Side-chain requirements of a minibinder for a TfoX N-terminal domain-containing protein

The target was a TfoX N-terminal domain-containing protein from Actinomycetes.

Target sequence: MKMPKHTDEDKARFRDLVPEGPGVEVKPMFGSLGAFVNGNMFAGLFSPNIGVKLDPESLEELRGIEGSGPFGPAERPMGGYLSLPATFTDEQATAWVERAREYVATLPPKVKKPKPATKA

Starting binder sequence: MTLKELERQIEELGLEEYEQDLFMFIAMIISKFPKSSYKKFKKEIREIIRNTSGNERRAAELILEYVEENQ

In silico complex, binder last:
């Protein structure tokens, strides 16, 4: 098992790439990060890769860009996700993360208990 | 249990795609961290268990079982 590379820089970049907005939250996840809108994940960090969840047309578009790839476990890739090419500028990556947010924001919200007092 | 077996059992639960994606992501992350992180991860997993039910809870329970067997 490989040790994850750390990645305070990767986490900082991921936070910078995720647009702020109503219902948007970047959450720590077992030492990495996930980005959620209305309780549904639309992007995940698995250093050094960033995966984004997209509608089928956008997936087809991204899949055609060199350097994109599956995101998730090798034998069970996460459906509707692709990893962004490593060659993307921050501007390009932000645009695709925003597409993912827009798509996932159209899905039924995952609302749980009223917000816990987890912020200090 | 192995990571491949964990992934198979999560898939067999029949979760909605967005739920399955979340738990596959969690399993993938945990498998890459050293066992020294597992004490903290168990706390995070138990919080998920407390806040979920049905097959979501079952998926979180499977992940906890994996972590406990591999620590």
């Amino acid at each position: 098992m490989k040790m994850p590379k750390h990645t305070d820089e990767d986490k900082a970049r991921f936070r910078d790439l995720v647009p702020e907005g109503p219902g948007v939250e970047v959450k720590p996840m077992f030492g990495s990060l996930g980005a959620f809108v209305n309780g549904n994940m639309f992007a995940g960090l698995f250093s050094p890769n960033i995966g984004v969840k997209l509608d089928p047309e956008s997936l087809e578009e991204l899949r055609g860009i060199e350097g994109s790839g599956p995101f998730g476990p090798a034998e069970r890739p996460m459906g509707g996700y692709l990893s962004l090419p490593a060659t993307f500028t921050d501007e390009q990556a932000t645009a695709w993360v925003e597409r993912a947010r827009e798509y996932v924001a159209t899905l039924p919200p995952k609302v749980k208990k009223p917000k816990p007092a987890t912020k200090a | 249990m192995t990571l491949k077996e964990l992934e198979r059992q999560i898939e067999e639960l029949g979760l909605e795609e967005y739920e399955q994606d979340l738990f596959m992501f969690i399993a993938m992350i945990i498998s890459k961290f050293p066992k020294s992180s597992y004490k903290k991860f168990k706390k995070e997993i138990r919080e998920i268990i407390r806040n979920t039910s049905g097959n979501e809870r079952r998926a979180a329970e499977l992940i906890l079982e994996y972590v406990e067997e591999n620590q």

All structures and effects on binding described here were computed rather than measured.

The first design, Phe25Leu + Glu44Val + Asn51Gln, was predicted to be a poorer binder than the starting sequence, which served as the reference until a design improved on it. In the reference, Phe25 on binder helix 2 lay among the target's Met29, Leu33, Met41, Gly44, Leu45, Phe71 and Met78. On helix 3, Glu44 hydrogen-bonded to the backbone of target Phe30, while Asn51 had no stable partner. The variant could not be placed reliably on the target. Leucine may have underfilled the hydrophobic pocket, although its effect was not isolated.

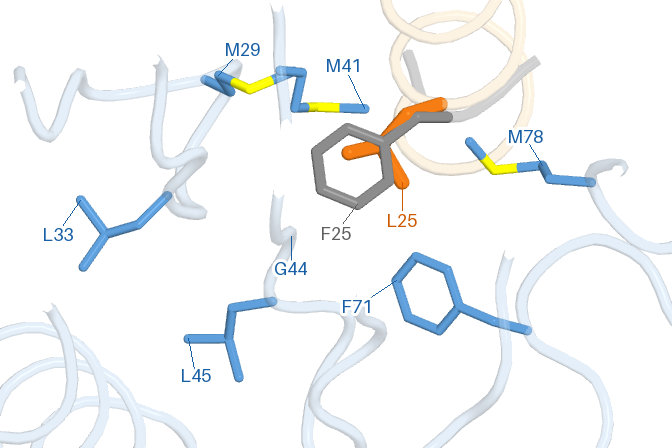
Phe25Leu, with the old side chain in gray, the new one in orange and target residues, including Met29, Met41 and Phe71, in blue. In every panel, a dashed line is a polar contact in that particular model; the text follows the consensus of the predictions, so the two can differ.

According to the prediction, the Ile48Tyr variant bound much like the reference. Ile48 on binder helix 3 had rested against target Phe30, whereas the tyrosine made no lasting contact. This contact therefore seemed dispensable on its own, and the mutation was not kept.

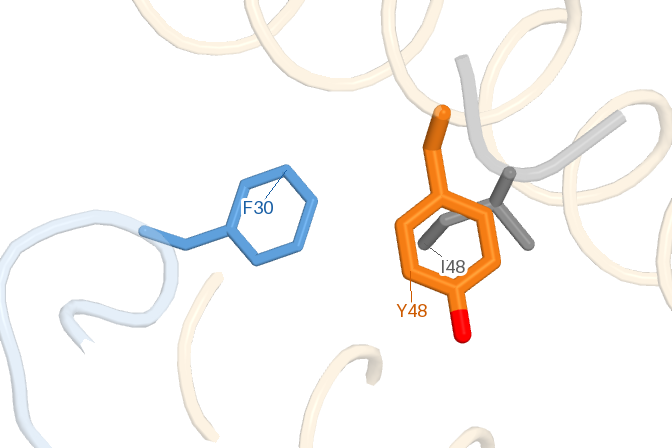
Ile48Tyr beside target Phe30.

When Ile29Leu was made, the binder was predicted to bind better. Isoleucine at this helix 2 position had touched target Phe30 and Ser32; leucine kept both and also reached Met29 and Phe46. The two side chains are equal in size, but leucine branches farther from the backbone and is more favorable in a helix, so a better fit to this nonpolar surface was a plausible explanation. This design became the reference.

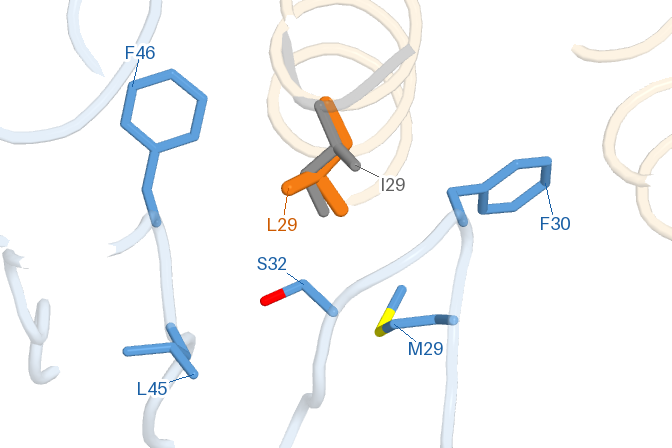
Ile29Leu among target Met29, Phe30, Ser32, Leu45 and Phe46.

The computed affinity of Asp21Gly + Phe25Val + Ile26Arg appeared far lower than that of the reference, and the design was discarded. All three sites lay on binder helix 2, where Asp21 had formed a salt bridge with target Lys53, Phe25 had filled the hydrophobic pocket and Ile26 had touched target Phe30. No dependable complex was obtained. Removing a charge partner, shrinking a buried side chain and placing arginine at a nonpolar surface could each have contributed.

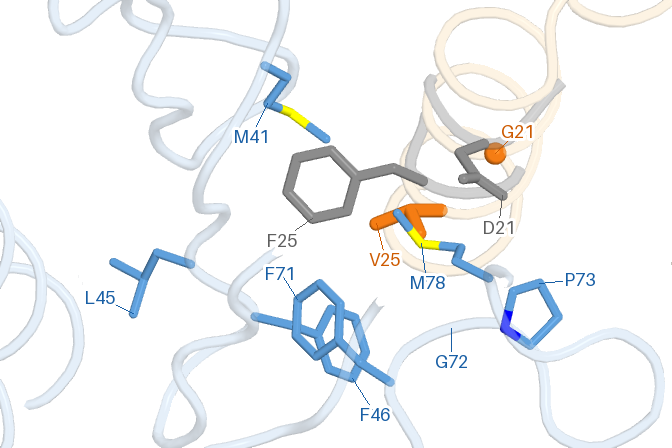
Phe25Val and Asp21Gly laid onto the earlier design's pose, with target Met41, Leu45, Phe71 and Met78.

For Tyr18Asn + Leu22Ala + Phe33Ser, predicted binding held steady, and the reference was retained. On binder helix 2, Asn18 settled against target Asn40, which tyrosine had only grazed, while Ala22 gave up leucine's contact with target Phe36. In the following binder loop, Ser33 lost the ring's contacts with target Met3 and Gly31. Either these large side chains contributed little, or gains and losses cancelled.

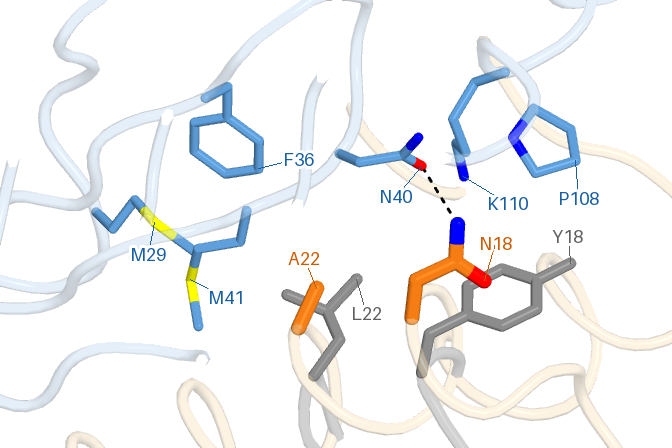
Tyr18Asn and Leu22Ala near target Met29, Phe36, Asn40 and Met41.

Variant Met28Gln + Lys32Leu + Phe33Tyr behaved in the model as a compromised binder and was dropped. Met28 on binder helix 2 had covered target Phe46, Gly72 and Pro73; glutamine retained only Pro73 and hydrogen-bonded to the backbone of target Arg76. Binder Leu32 stayed against target Phe46 but lost lysine's hydrogen bond to the backbone of target Ser47, while binder Tyr33 gained hydrogen bonds to target His6 and Gly31. The new polar contacts perhaps failed to repay the lost nonpolar packing.

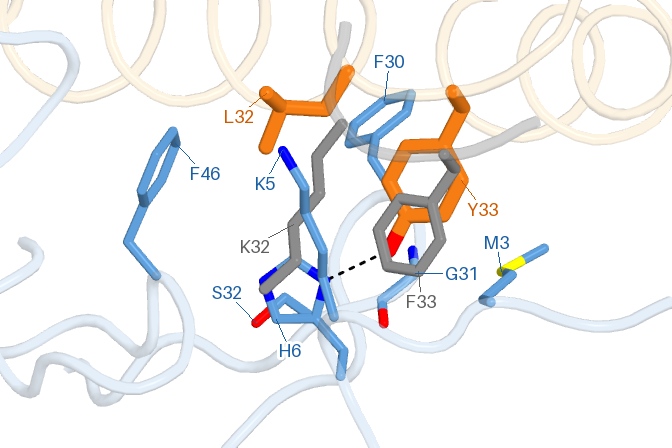
Phe33Tyr and Lys32Leu with target Met3, His6, Gly31 and Phe46.

The prediction indicated that the Asp21Tyr variant bound far worse than the reference, so it was not adopted. Besides pairing with target Lys53, binder Asp21 had lain against target Met78 and Tyr81 and hydrogen-bonded to the backbone of Gly79. The variant had no well-defined binding mode. This single mutation established the sensitivity of position 21, probably because a bulky neutral ring could neither balance the lysine's charge nor fit the available space.

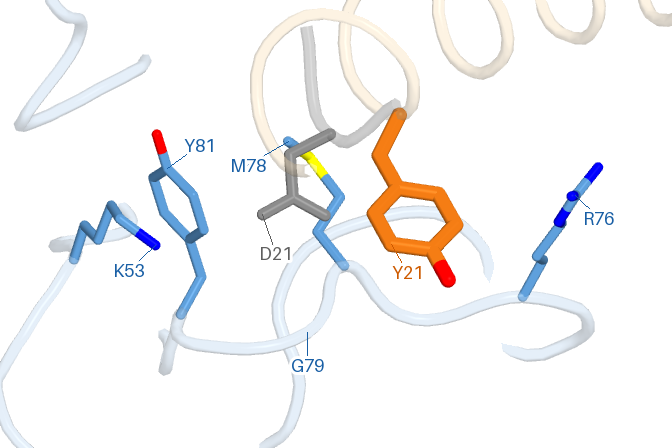
Asp21Tyr with target Lys53, Met78, Gly79 and Tyr81.

With Glu11Gln + Ile30Tyr + Ser36Met in place, the binder was expected to bind worse, and the reference stood. Neutral Gln11 on binder helix 1 lost the salt bridge to target Arg76, and the same helix lost contacts with target Pro73 and Glu75. Tyr30 on binder helix 2 no longer met target Phe30, although Met36 on helix 3 now did. A loosened helix 1 could have explained the decline, as could the loss of isoleucine packing.

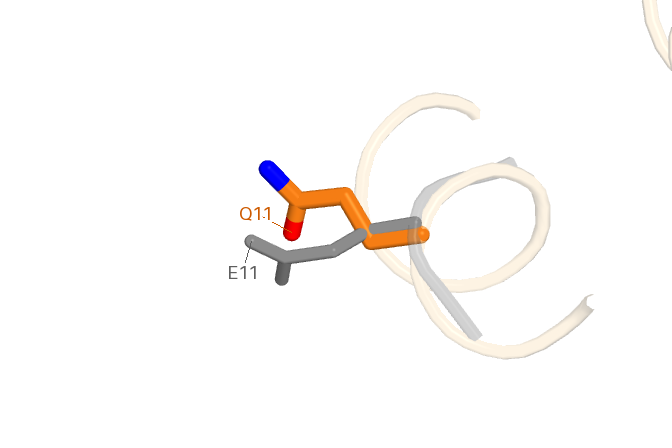
Glu11Gln, with the old binder laid onto the new pose and no target residue close enough to be drawn.

For Glu11Pro + Asp21Leu + Thr52Ser, modelled binding was far lower, and the design was set aside. The mutations removed the acids that had paired with target Arg76 and Lys53 and put a proline into binder helix 1, where it could disrupt backbone hydrogen bonding. Thr52, in a binder loop, had made no persistent contact. No reliable arrangement of the complex emerged, as with the earlier designs lacking an acid at position 21.

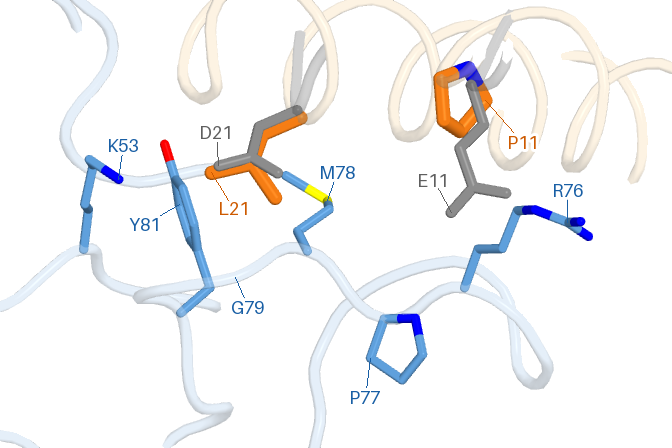
Asp21Leu and Glu11Pro laid onto the earlier design's pose, near target Lys53, Arg76 and Tyr81.

Variant Glu7Ile + Glu11Asp + Tyr18Ser behaved as an improved binder in the prediction and became the reference. On binder helix 1, Glu7 had touched only target Pro73, whereas isoleucine also lay along Glu75 and Arg76. Binder Asp11 preserved the salt bridge to target Arg76, and Ser18, like the tyrosine before it, only brushed target Asn40. Replacing an acid near target Glu75 with a nonpolar group may have helped, but the credit could not be divided among the mutations.

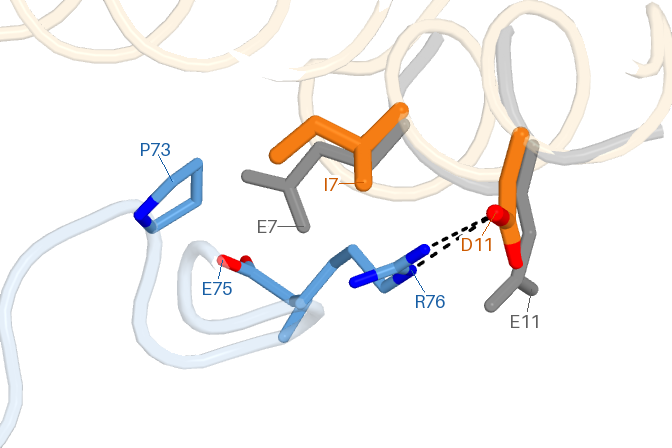
Glu7Ile and Glu11Asp against target Pro73, Glu75 and Arg76.

According to the calculation, the Phe33Ser + Asn51Gln variant bound better than the reference, and both mutations were carried forward. Binder Phe33 had rested on target Gly31, whereas serine merely skimmed target Phe30. Binder residue 51 made only marginal contact around target Lys113 in either form. The contacts did not explain the gain.

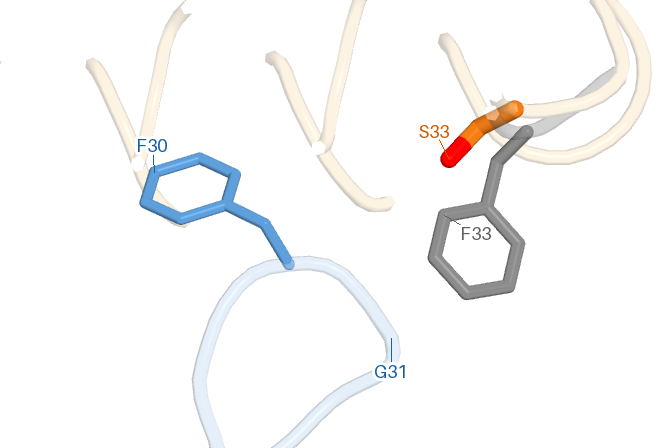
Phe33Ser beside target Phe30 and Gly31.

When Met24Phe + Ile26Leu + Leu29Ala was introduced, the binder was predicted to bind far worse, and the design was rejected. On binder helix 2, Phe24 kept methionine's contacts with target Pro73, Arg76 and Met78, and Leu26 stayed against target Met29 and Phe30. Ala29, however, scarcely reached the target surface that leucine had covered, and binder Glu44 lost its hydrogen bond to target Phe30. A cavity at position 29 was the likeliest cause, though it was not tested alone.

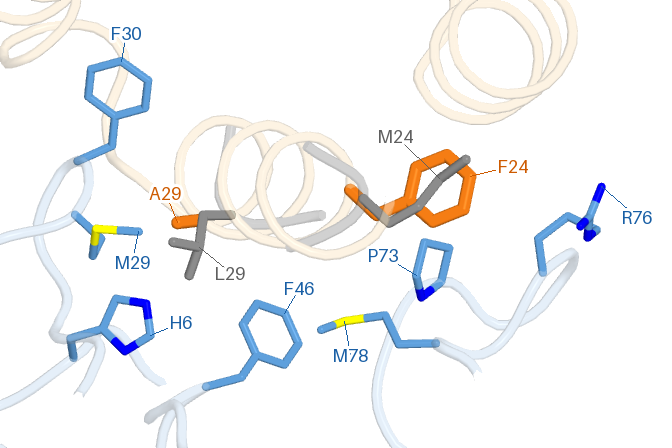
Leu29Ala and Met24Phe with target Met29, Phe30, Phe46, Pro73 and Met78.

The predicted affinity of the reversion Gln51Asn seemed about the same as that of the reference, which kept Gln51. Either amide on binder helix 3 made only glancing contact with target Lys113. This pointed to Phe33Ser as the source of the earlier paired gain, even though it had brought no net benefit alongside Tyr18Asn and Leu22Ala.

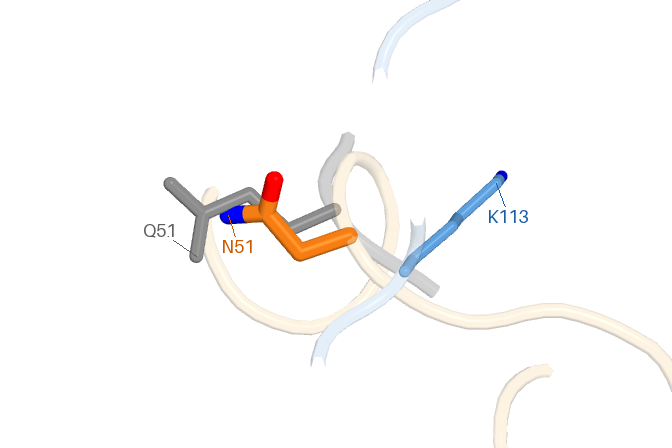
Gln51Asn near target Lys113.

For Ile7Arg + Met24Glu, computed binding was essentially unchanged, and neither mutation was kept. Binder Arg7 formed a salt bridge with target Glu75 but came close to the like charge of target Arg76. Binder Glu24 paired with that same arginine while giving up methionine's contact with target Pro73. The new salt bridges may have been offset by repulsion and by the cost of removing water from charged groups.

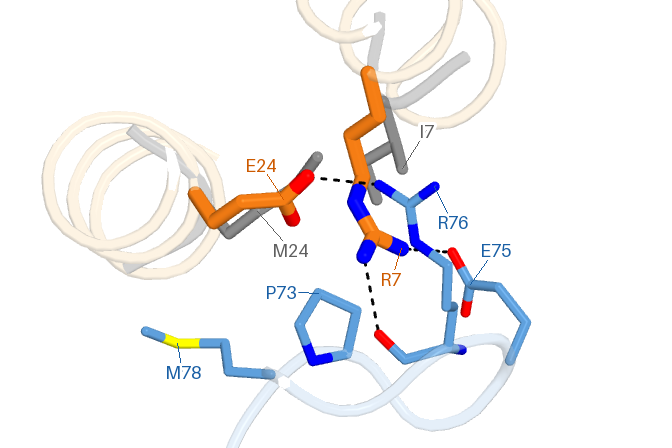
Ile7Arg and Met24Glu with target Pro73, Glu75, Arg76 and Met78.

Variant Gln20Asn + Asp21Glu + Leu29Ala was modelled as a weaker binder and did not replace the reference. On binder helix 2, Asn20 lost a faint contact with target Arg76, while Glu21 maintained the salt bridge to target Lys53, although binder Glu17 lost its own. Ala29 again left target Met29, Phe30 and Phe46 largely uncovered, consistent with a need for bulk there. Unlike the designs with a neutral residue 21, this one retained a defined complex, suggesting that the charge mattered.

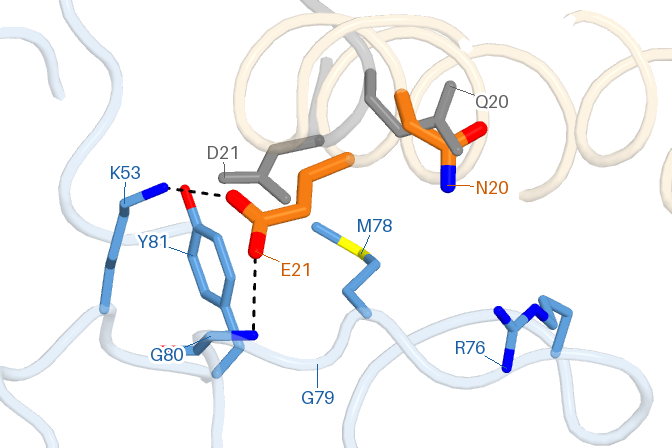
Asp21Glu and Gln20Asn near target Lys53, Arg76, Met78 and Tyr81.

By prediction, the Ile7Val + Ser18Thr + Gln20Met variant bound better than the reference, and it was adopted. Binder Val7 kept the contacts with target Pro73, Glu75 and Arg76, and binder Leu3 now also met Glu75. Thr18 preserved the hydrogen bond to target Asn40 that serine made in the reference and added packing against it, while Met20, like glutamine, hardly reached target Arg76. Threonine's extra methyl group offered one possible explanation, but no mutation was examined separately.

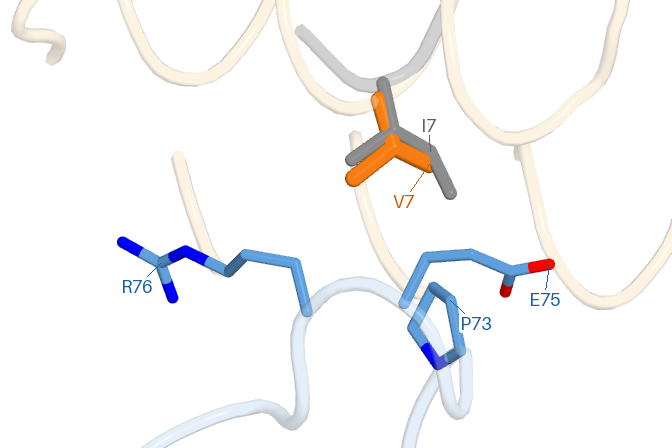
Ile7Val against target Pro73, Glu75 and Arg76.

This design was the best overall and was predicted to bind far better than the starting sequence, from which it differed by Glu7Val + Glu11Asp + Tyr18Thr + Gln20Met + Ile29Leu + Phe33Ser + Asn51Gln.

Final binder sequence: MTLKELVRQIDELGLEETEMDLFMFIAMLISKSPKSSYKKFKKEIREIIRQTSGNERRAAELILEYVEENQ

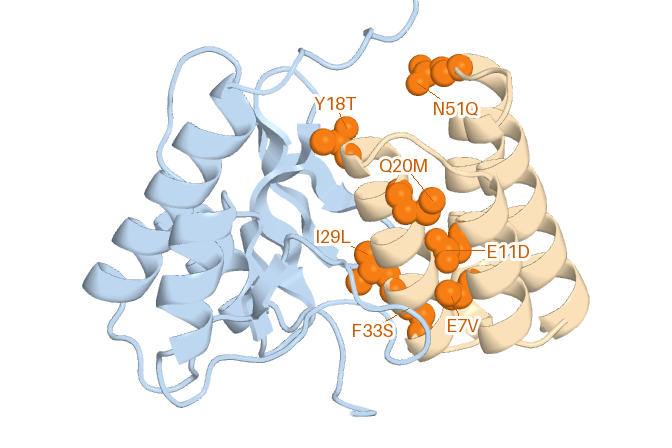
The whole final complex, with the target in pale blue, the binder in pale orange and the side chains that differ from the start as orange spheres.

Taken together, the predictions favored a binder whose helix 2 presented a well-fitted hydrophobic face: Phe25 in the pocket around target Met41, Leu45 and Phe71, Met28 across target Phe46 and Pro73, and Leu29 against target Met29, Phe30 and Phe46. Of these, only the preference for Leu29 was shown by a single mutation. Binder Ile26, Ile30 and helix 3 surrounded target Phe30. Around this core, the predictions favored an acid at binder position 21 facing target Lys53 and another at position 11 facing target Arg76. The best design also had a branched nonpolar residue at position 7 and small polar residues at 18 and 33, whereas positions 48 and 51 tolerated the changes tried. The changes to avoid were loss of the acid at 21 and, on the evidence of combined mutations, smaller side chains at 25 or 29, a polar residue at 28 and a neutral one at 11. Extra salt bridges or hydrogen bonds brought no predicted advantage in the designs that gave up nonpolar packing to make them.